Engineer: The target is the mercuric resistance operon regulatory protein from Alphaproteobacteria, possibly just one domain of it. Its sequence is: MIAIGEASRRSGVGIETIRYYEREGVVPRPVRAANNRRLYSEDDVGRLRFLKRCRDLGFPLADAKALLELSHRDDDECQSVKTIAERHTAKVREKIEELQRLEAALAELTRNCSDGNVSCPMLNRLSR

The starting binder is a 64-residue miniprotein: GLSRRERRVARRFGRRLIRRARRLGISDLDAGDRFADAADDPSLPRDIRNVHRAAVDLLAEAAQ

Predicted starting complex, target first:
């Protein structure tokens, strides 16, 4: 069992976010020590780490919560997880395409500046 | 701790954050997640973190 600061460090979830998740029922409220401090188990840290990974993948919190709840079940809910994941994959694919276009634009700008050009064509177009 | 004045100011601006998030169509759950993340962000000024923390607290109060 560990304190909230260590749980935050191990999970990558900020302390205010941990408290928020507890208040909203996204994760269970923690066990309390005799001095009323919050204590977190490995399972608690695992739940927080899972939510952190879902957030990093761009899931809305409601979807991350649904995925967390399904991850504690044996199996019957696999189609529900698949449906949520497929919907989000489509959104992520659209974002990847946008980021690829941004990457290409930045590479063009960087190449022109690296080739010793006195002016950056992208900045000139933006200035117009 | 915040002084009574500081808390009042933070809550005033916290309410504005909540109203803006709702106008943008963001659910209270997702808005609270974003506000809590900002409250934890050490790169933001202390006053800004306090406003976001107040917004989280206001959302929790409204849920009751």
């Amino acid at each position: 069992m560990i304190a909230i600061g260590e749980a935050s460090r191990r999970s990558g979830v900020g302390i205010e976010t941990i408290r928020y998740y507890e208040r909203e029922g996204v994760v269970p409220r923690p066990v309390r020590a005799a001095n009323n401090r919050r204590l977190y188990s490995e399972d608690d840290v695992g739940r927080l780490r899972f939510l952190k990974r879902c957030r990093d993948l761009g899931f809305p919190l409601a979807d991350a919560k649904a995925l967390l709840e399904l991850s504690h079940r044996d199996d019957d809910e696999c189609q529900s997880v698949k449906t949520i994941a497929e919907r989000h994959t489509a959104k992520v694919r659209e974002k990847i395409e946008e980021l690829q276009r941004l990457e290409a634009a930045l590479a063009e700008l960087t190449r022109n500046c690296s080739d010793g050009n006195v002016s950056c064509p992208m900045l000139n177009r933006l200035s117009r | 701790g915040l002084s009574r004045r500081e808390r009042r100011v933070a809550r005033r601006f916290g309410r504005r954050l909540i109203r803006r998030a709702r106008r943008l169509g963001i659910s209270d759950l997702d808005a609270g997640d974003r506000f809590a993340d900002a409250a934890d962000d050490p790169s933001l000024p202390r006053d800004i973190r306090n406003v976001h923390r107040a917004a989280v607290d206001l959302l929790a109060e409204a849920a009751q």

Where is the site?

Analyst: It covers a largely helical stretch of the target from Gly14 to Val26, along with Arg55 and Pro60 to Ala62. All structures and binding effects here are computed estimates, untested by experiment.

Engineer: Is D40E, in the binder's second helix, a stronger binder, a weaker one, or no change?

Analyst: A weaker binder, by prediction. Glutamate keeps the charge and adds a methylene. Neither the starting design nor this variant settles into a reliable position on the target, so contacts can't explain the drop.

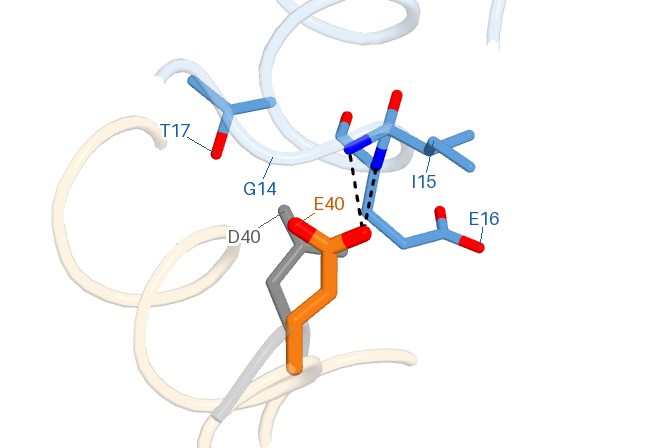
D40E near the target's Gly14, Ile15, Glu16 and Thr17, with the old side chain gray, the new one orange and target residues blue. Dashes in these pictures mark polar contacts in a single prediction; the discussion ignores those that don't recur across predictions.

Engineer: Does D40Q compromise recognition of the target?

Analyst: Yes, predicted recognition suffers, and the placement stays uncertain. Glutamine is neutral but as long as glutamate, so length may be the shared problem.

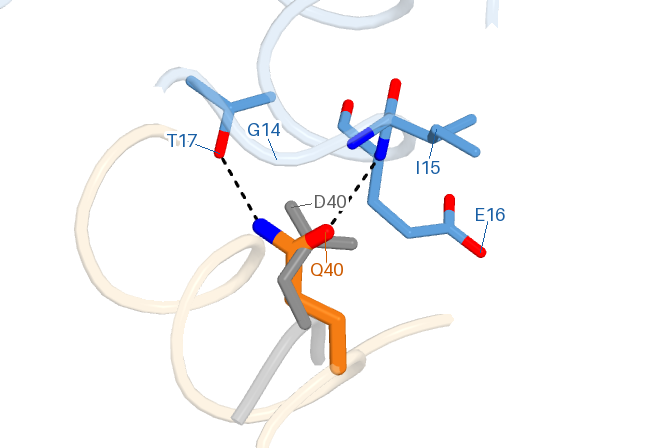
D40Q beside the target's Gly14, Ile15, Glu16 and Thr17.

Engineer: Do L29V and D40S, both in the second helix, damage the interface?

Analyst: Yes, modeled binding suffers, again without a dependable pose. Serine is short but lacks the carboxylate, and valine suits a helix less than leucine does. Either could be responsible.

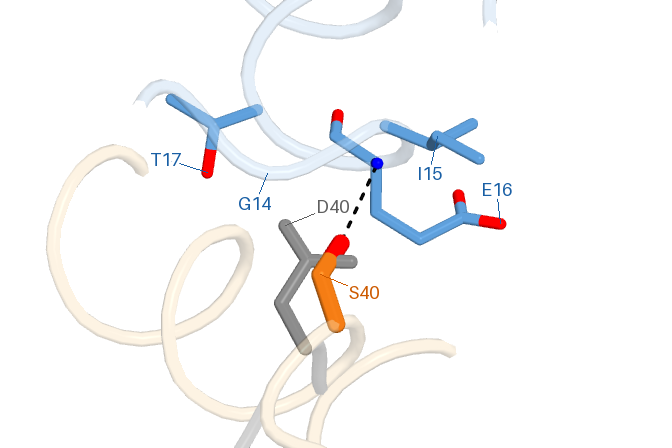
D40S with the target's Gly14, Ile15, Glu16 and Thr17.

Engineer: Is binding lower or higher after D33Q, in the same helix?

Analyst: Neither; it is predicted to be essentially the same. With the binder still poorly placed, this says little about what an acid there could offer. The starting design remains the best so far.

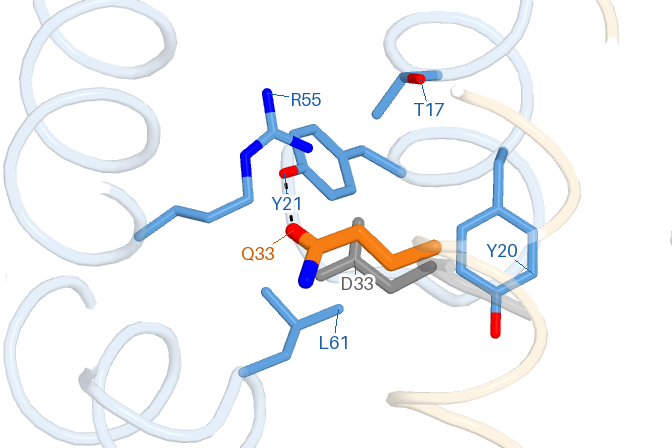
D33Q among the target's Thr17, Tyr20, Tyr21, Arg55 and Leu61.

Engineer: Would D33G hurt the binder's grip?

Analyst: Yes, it is expected to weaken it. There are no trustworthy contacts to compare, but glycine removes the side chain and may loosen the helix, which glutamine would not.

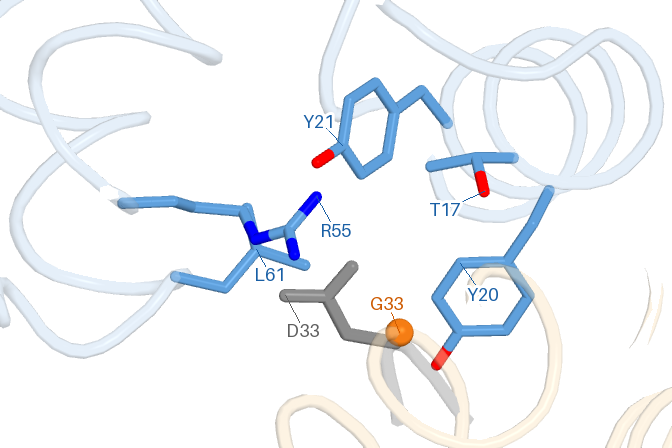
D33G among the target's Thr17, Tyr20, Tyr21, Arg55 and Leu61.

Engineer: Does the D37Q variant bind more tightly or more loosely than the best design so far?

Analyst: More tightly, in the prediction, and a well-defined pose appears. The binder's second helix lies on the site, with the backbone of its Gln37 hydrogen bonding to the target's Thr17. A backbone bond doesn't explain the side-chain preference, though glutamine may help by favoring the helix or thinning its negative charge. D37Q is carried forward.

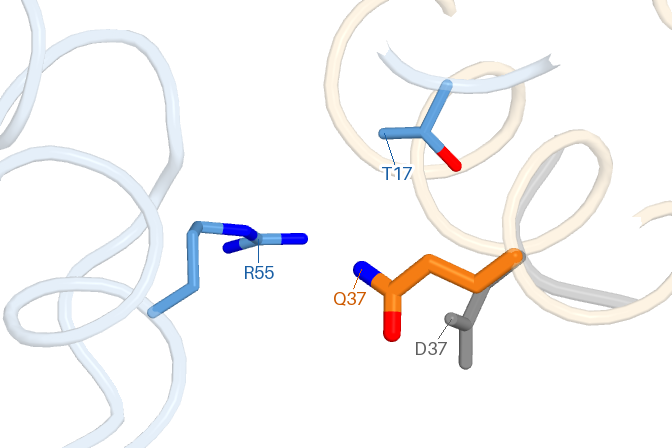
D37Q near the target's Thr17 and Arg55.

Engineer: Is D30Y with R34E, also in the second helix, stronger, weaker or unchanged?

Analyst: Much weaker, as modeled, and no reliable pose remains. The binder's Asp30 forms a salt bridge with the target's Arg55, rests against Pro60 and hydrogen bonds to the backbone of Leu61. Tyrosine cannot supply that charge. Replacing the binder's Arg34 might ease its repulsion with Arg55, but the two effects can't be separated.

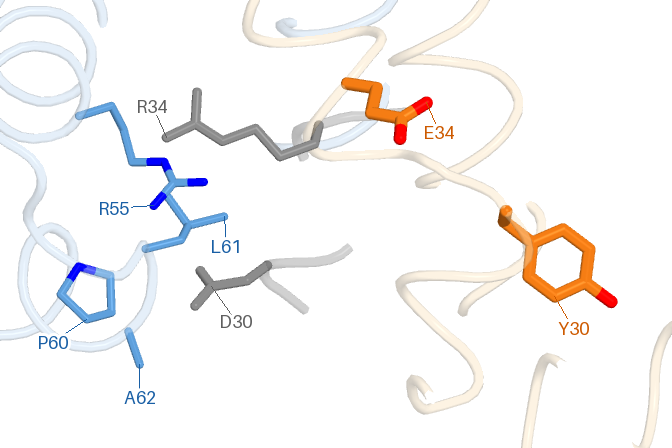
D30Y and R34E laid onto the earlier design's pose, with the target's Arg55, Pro60, Leu61 and Ala62.

Engineer: Do D33E and V56F compromise recognition?

Analyst: Yes, severely in the prediction, and the placement becomes uncertain. The binder's Asp33 nestles against the target's Tyr20, Tyr21 and Leu61, hydrogen bonding to Tyr21 and pairing with Arg55. Its Val56, in the third helix, only grazes the target's Tyr20 and Arg23. Both replacements are larger, so either might crowd the interface.

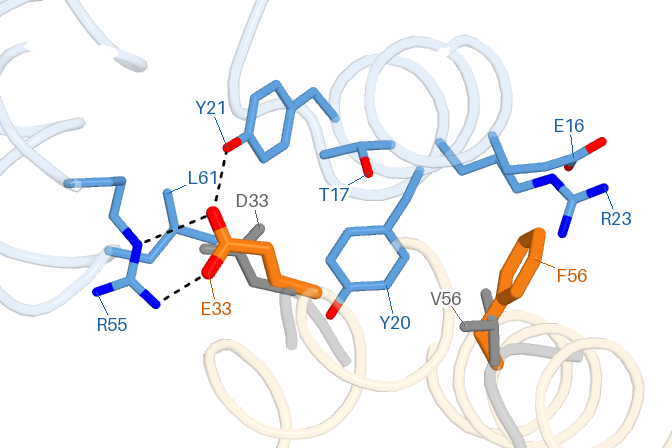
D33E and V56F with the target's Glu16, Thr17, Tyr20, Tyr21, Arg23, Arg55 and Leu61.

Engineer: Does R53H, in the third helix, damage the interface?

Analyst: No, predicted binding holds. The binder's Arg53 forms a salt bridge with the target's Glu16, which histidine merely brushes, and the binder's Ala39 also loses touch with Glu16. That bridge seems dispensable, but with no gain, Arg53 stays.

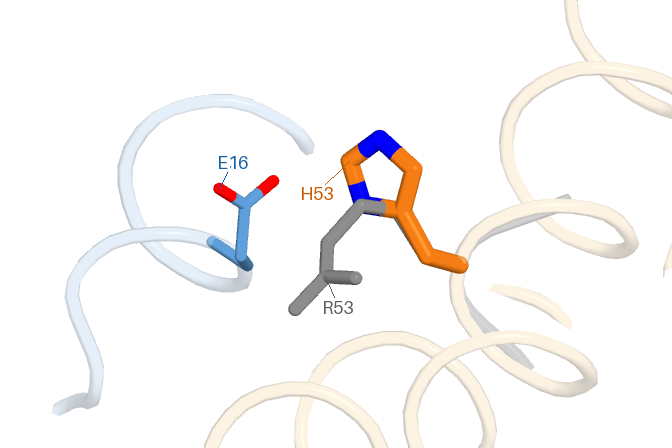
R53H next to the target's Glu16.

Engineer: Is binding lower or higher after A39P?

Analyst: Computed binding is far lower, with no dependable pose. The binder's Ala39 sits against the target's Glu16. Proline lacks the backbone NH a helix needs, and probably distorts the second helix beside Asp40.

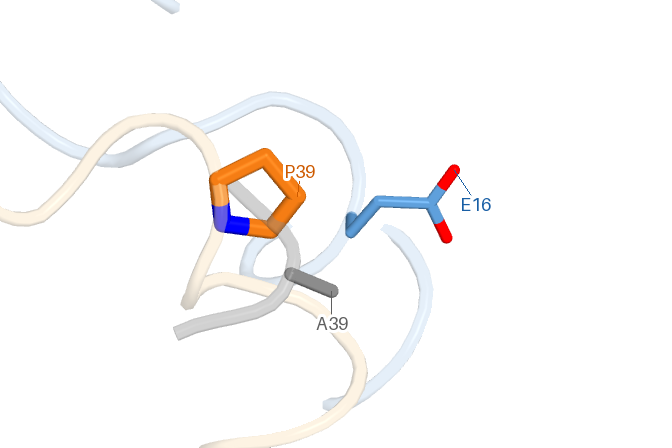
A39P laid onto the earlier design's pose, next to the target's Glu16.

Engineer: Would D30E hurt the grip?

Analyst: No, it is predicted to improve it greatly. The binder's Glu30 keeps the salt bridge to the target's Arg55 and the hydrogen bond to the Leu61 backbone, while giving up the contact with Pro60. It gains no new partner, so the longer side chain may simply reach the existing ones with less strain. D30E joins D37Q in the best design so far.

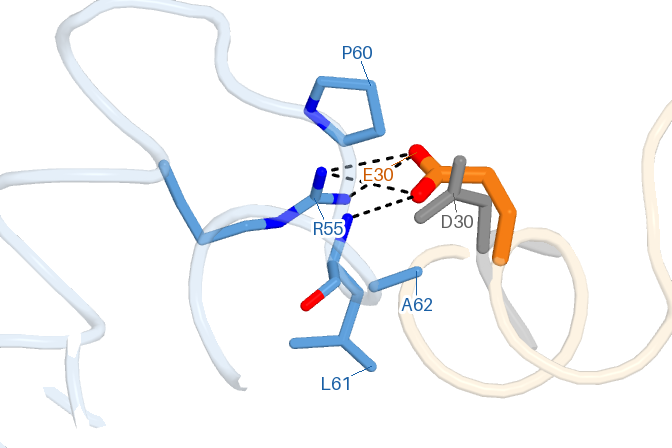
D30E with the target's Arg55, Pro60, Leu61 and Ala62.

Engineer: Does the variant with D28E and D40E bind more tightly or more loosely?

Analyst: Far more loosely, as modeled. The binder's Asp28, in the second helix, hardly reaches the target's Tyr20, while Glu28 bonds to it through its own backbone. The binder's Asp40 lies against the target's Gly14 and Glu16, hydrogen bonding to Thr17 and to the backbone from Ile15 to Thr17, like an acid capping the start of a helix.

Glu40 keeps all of that, although the binder's Ala39 comes away from Glu16. These contacts hardly explain so large a drop. The earlier D40E result casts suspicion on the longer acid, without clearing D28E.

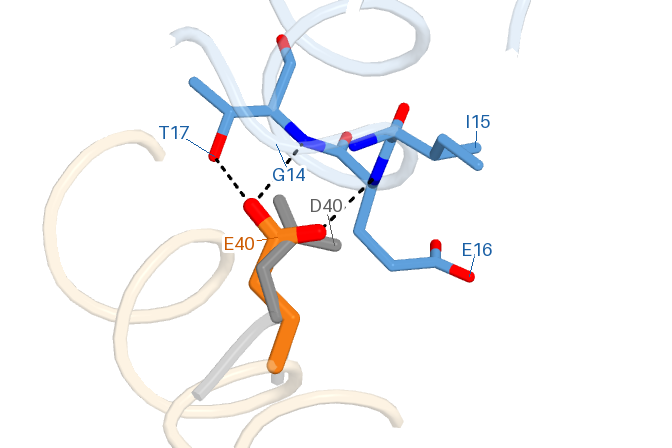
D40E against the target's Gly14, Ile15, Glu16 and Thr17.

Engineer: Is V51A with A60Y, both in the third helix, stronger, weaker or unchanged?

Analyst: Stronger, by prediction. The binder's position 51 has no lasting contact with the target as either valine or alanine. Its Tyr60 leans on the target's Arg23, as Ala60 did, and its Asp57 gains a salt bridge to Arg23. This variant alone can't show which mutation helps, and both are carried forward.

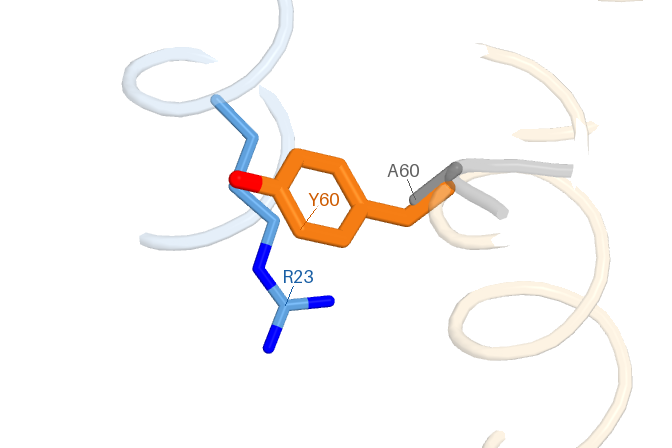
A60Y beside the target's Arg23.

Engineer: Does reverting with Y60A compromise recognition?

Analyst: No, predicted recognition is about the same. The binder's Ala60 still touches the target's Arg23, while the bridge from its Asp57 disappears. Neither the ring nor that bridge seems essential, which points to V51A as the likelier source of the previous gain, perhaps through the binder's own folding. The best design so far keeps Tyr60.

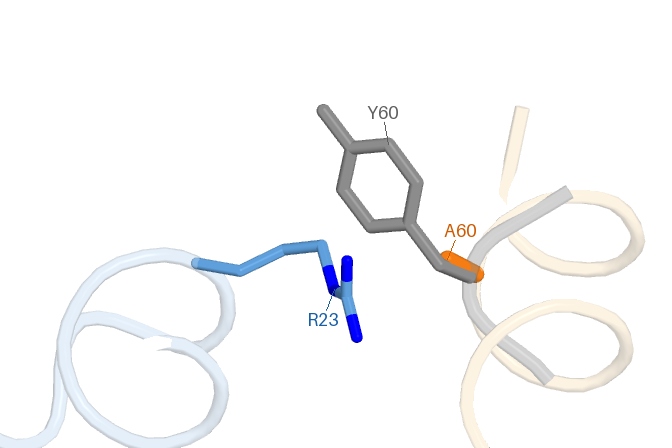
Y60A beside the target's Arg23.

Engineer: Does A36K, in the second helix, damage the interface?

Analyst: Yes, modeled binding suffers badly, and the pose is no longer reliable. The binder's Ala36 fits against the target's Thr17 and Tyr20, where there is probably no room for a long, charged lysine.

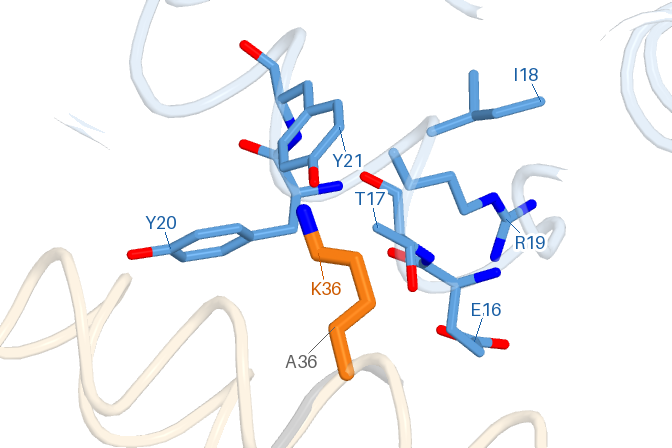
A36K laid onto the earlier design's pose, with the target's residues from Glu16 to Tyr21.

Engineer: Is binding lower or higher after A36G?

Analyst: Far lower in the prediction, also without a settled pose. Glycine removes the methyl group that meets the target's Thr17 and Tyr20, and it makes the helix more flexible. Taken with lysine, this suggests a snug space suited to alanine.

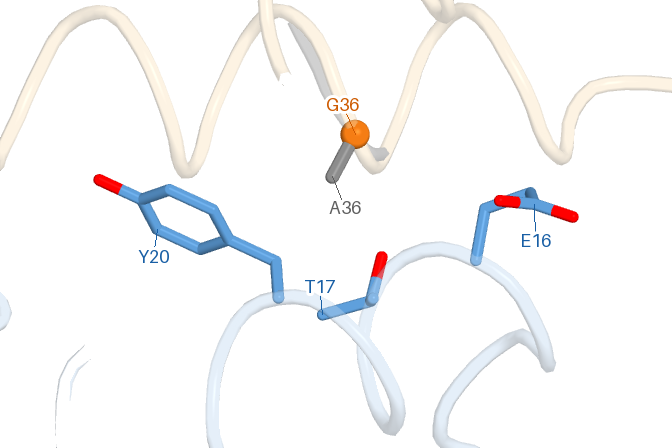
A36G with the target's Glu16, Thr17 and Tyr20.

Engineer: Would D28Y hurt the grip?

Analyst: Yes, it is expected to weaken it sharply. The binder's Asp28 only skims the target's Tyr20, whereas Tyr28 presses against the target's Glu24 and hydrogen bonds to it. The binder's Leu29 also gains contact with Tyr20. Those additions don't explain the loss. Aspartate may stabilize the start of the binder's second helix, a job tyrosine and glutamate both do less well.

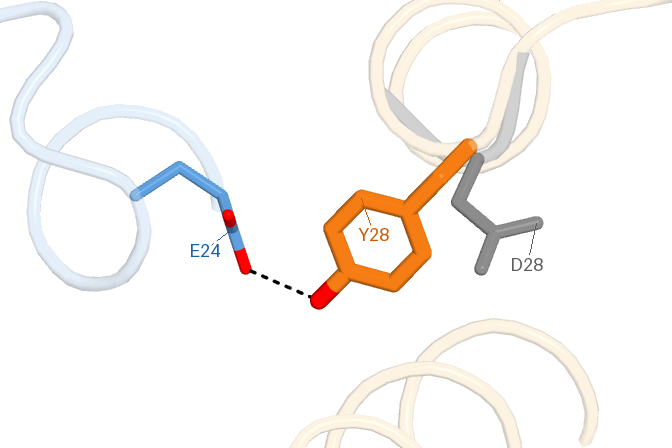
D28Y next to the target's Glu24.

Engineer: Does the variant with E30N and D33E bind more tightly or more loosely?

Analyst: Much more loosely, as computed. The binder's Asn30 loses the salt bridge to the target's Arg55 and the bond to the Leu61 backbone, keeping only a faint touch on Leu61. The binder's Glu33 retains the contacts of Asp33 and also packs against Arg55.

Elsewhere, the binder's Leu29 trades the target's Ala62 for Tyr20, its Gln37 loses the bond to Thr17, and its Arg34 is no longer close to Arg55. The missing charge at position 30 is a plausible cause, but D33E may contribute.

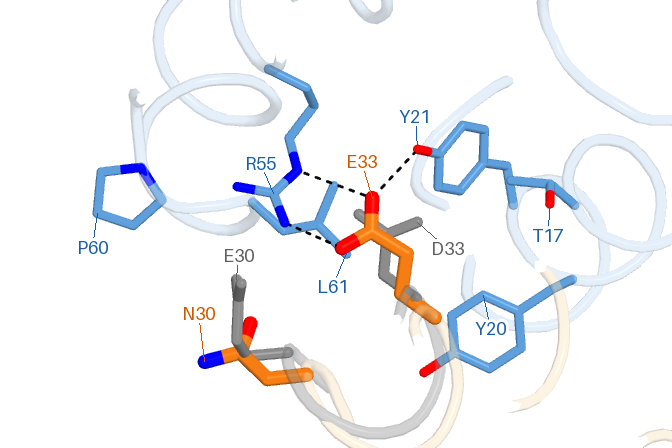
E30N and D33E with the target's Thr17, Tyr20, Tyr21, Arg55, Pro60 and Leu61.

Engineer: Is E30Y stronger, weaker or unchanged?

Analyst: Much weaker, by prediction, with no trustworthy pose. Tyrosine replaces the carboxylate that links the binder to the target's Arg55 and Leu61 backbone. This mutation stands alone, and every variant lacking an acid here fares badly, so the charge probably matters.

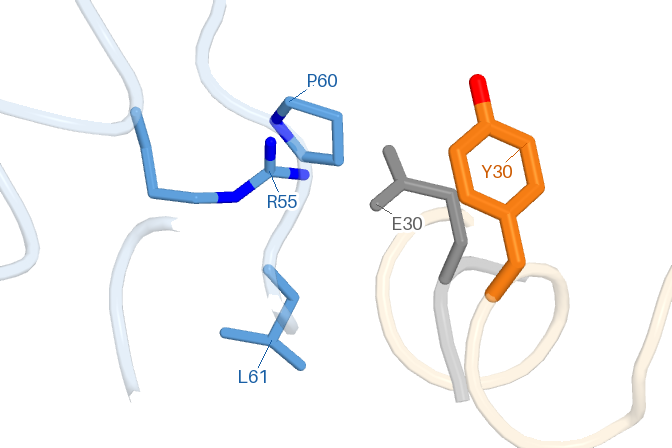
E30Y with the target's Arg55, Pro60 and Leu61.

Engineer: Which design is best overall?

Analyst: The one carrying D30E, D37Q, V51A and A60Y. It is predicted to bind far better than the start, with a confidently modeled interface. Its sequence is: GLSRRERRVARRFGRRLIRRARRLGISDLEAGDRFAQAADDPSLPRDIRNAHRAAVDLLYEAAQ

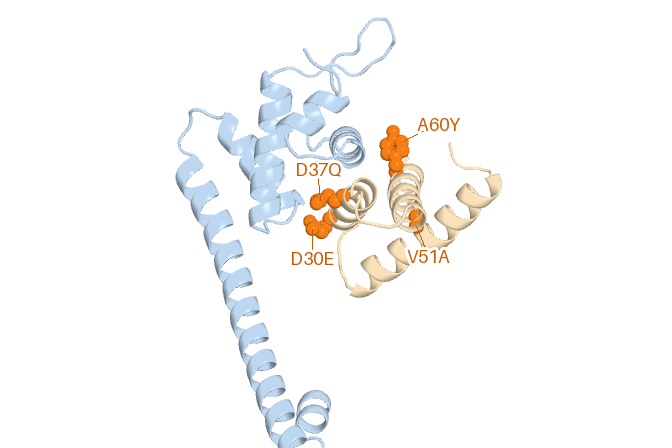
The whole final complex, with the target pale blue, the binder pale orange and the side chains that differ from the start as orange spheres.

Engineer: What does this target want from a binder?

Analyst: The predictions favor an interface carried by the binder's second helix. Position 30 needs an acid, preferably glutamate, for the target's Arg55 and Leu61 backbone. The binder's Asp33 also meets Arg55 and bonds to Tyr21, though no mutation isolates its value in a well-placed design. Position 36 favors alanine against the target's Thr17 and Tyr20, position 37 favors glutamine over aspartate, and position 40 favors aspartate at the target's backbone from Ile15 to Thr17. The binder's Leu29 adds packing on the target's Glu24, Leu61 and Ala62.

The third helix looks more forgiving. Its salt bridges to the target's Glu16 and Arg23 can each go with little predicted cost, and alanine at position 51 seems to help indirectly.

The predictions argue against losing the acid at binder position 30, glycine at 33 or 36, lysine at 36, proline at 39, longer side chains at 40 and tyrosine at 28. Extra contacts alone are no sign of better predicted binding.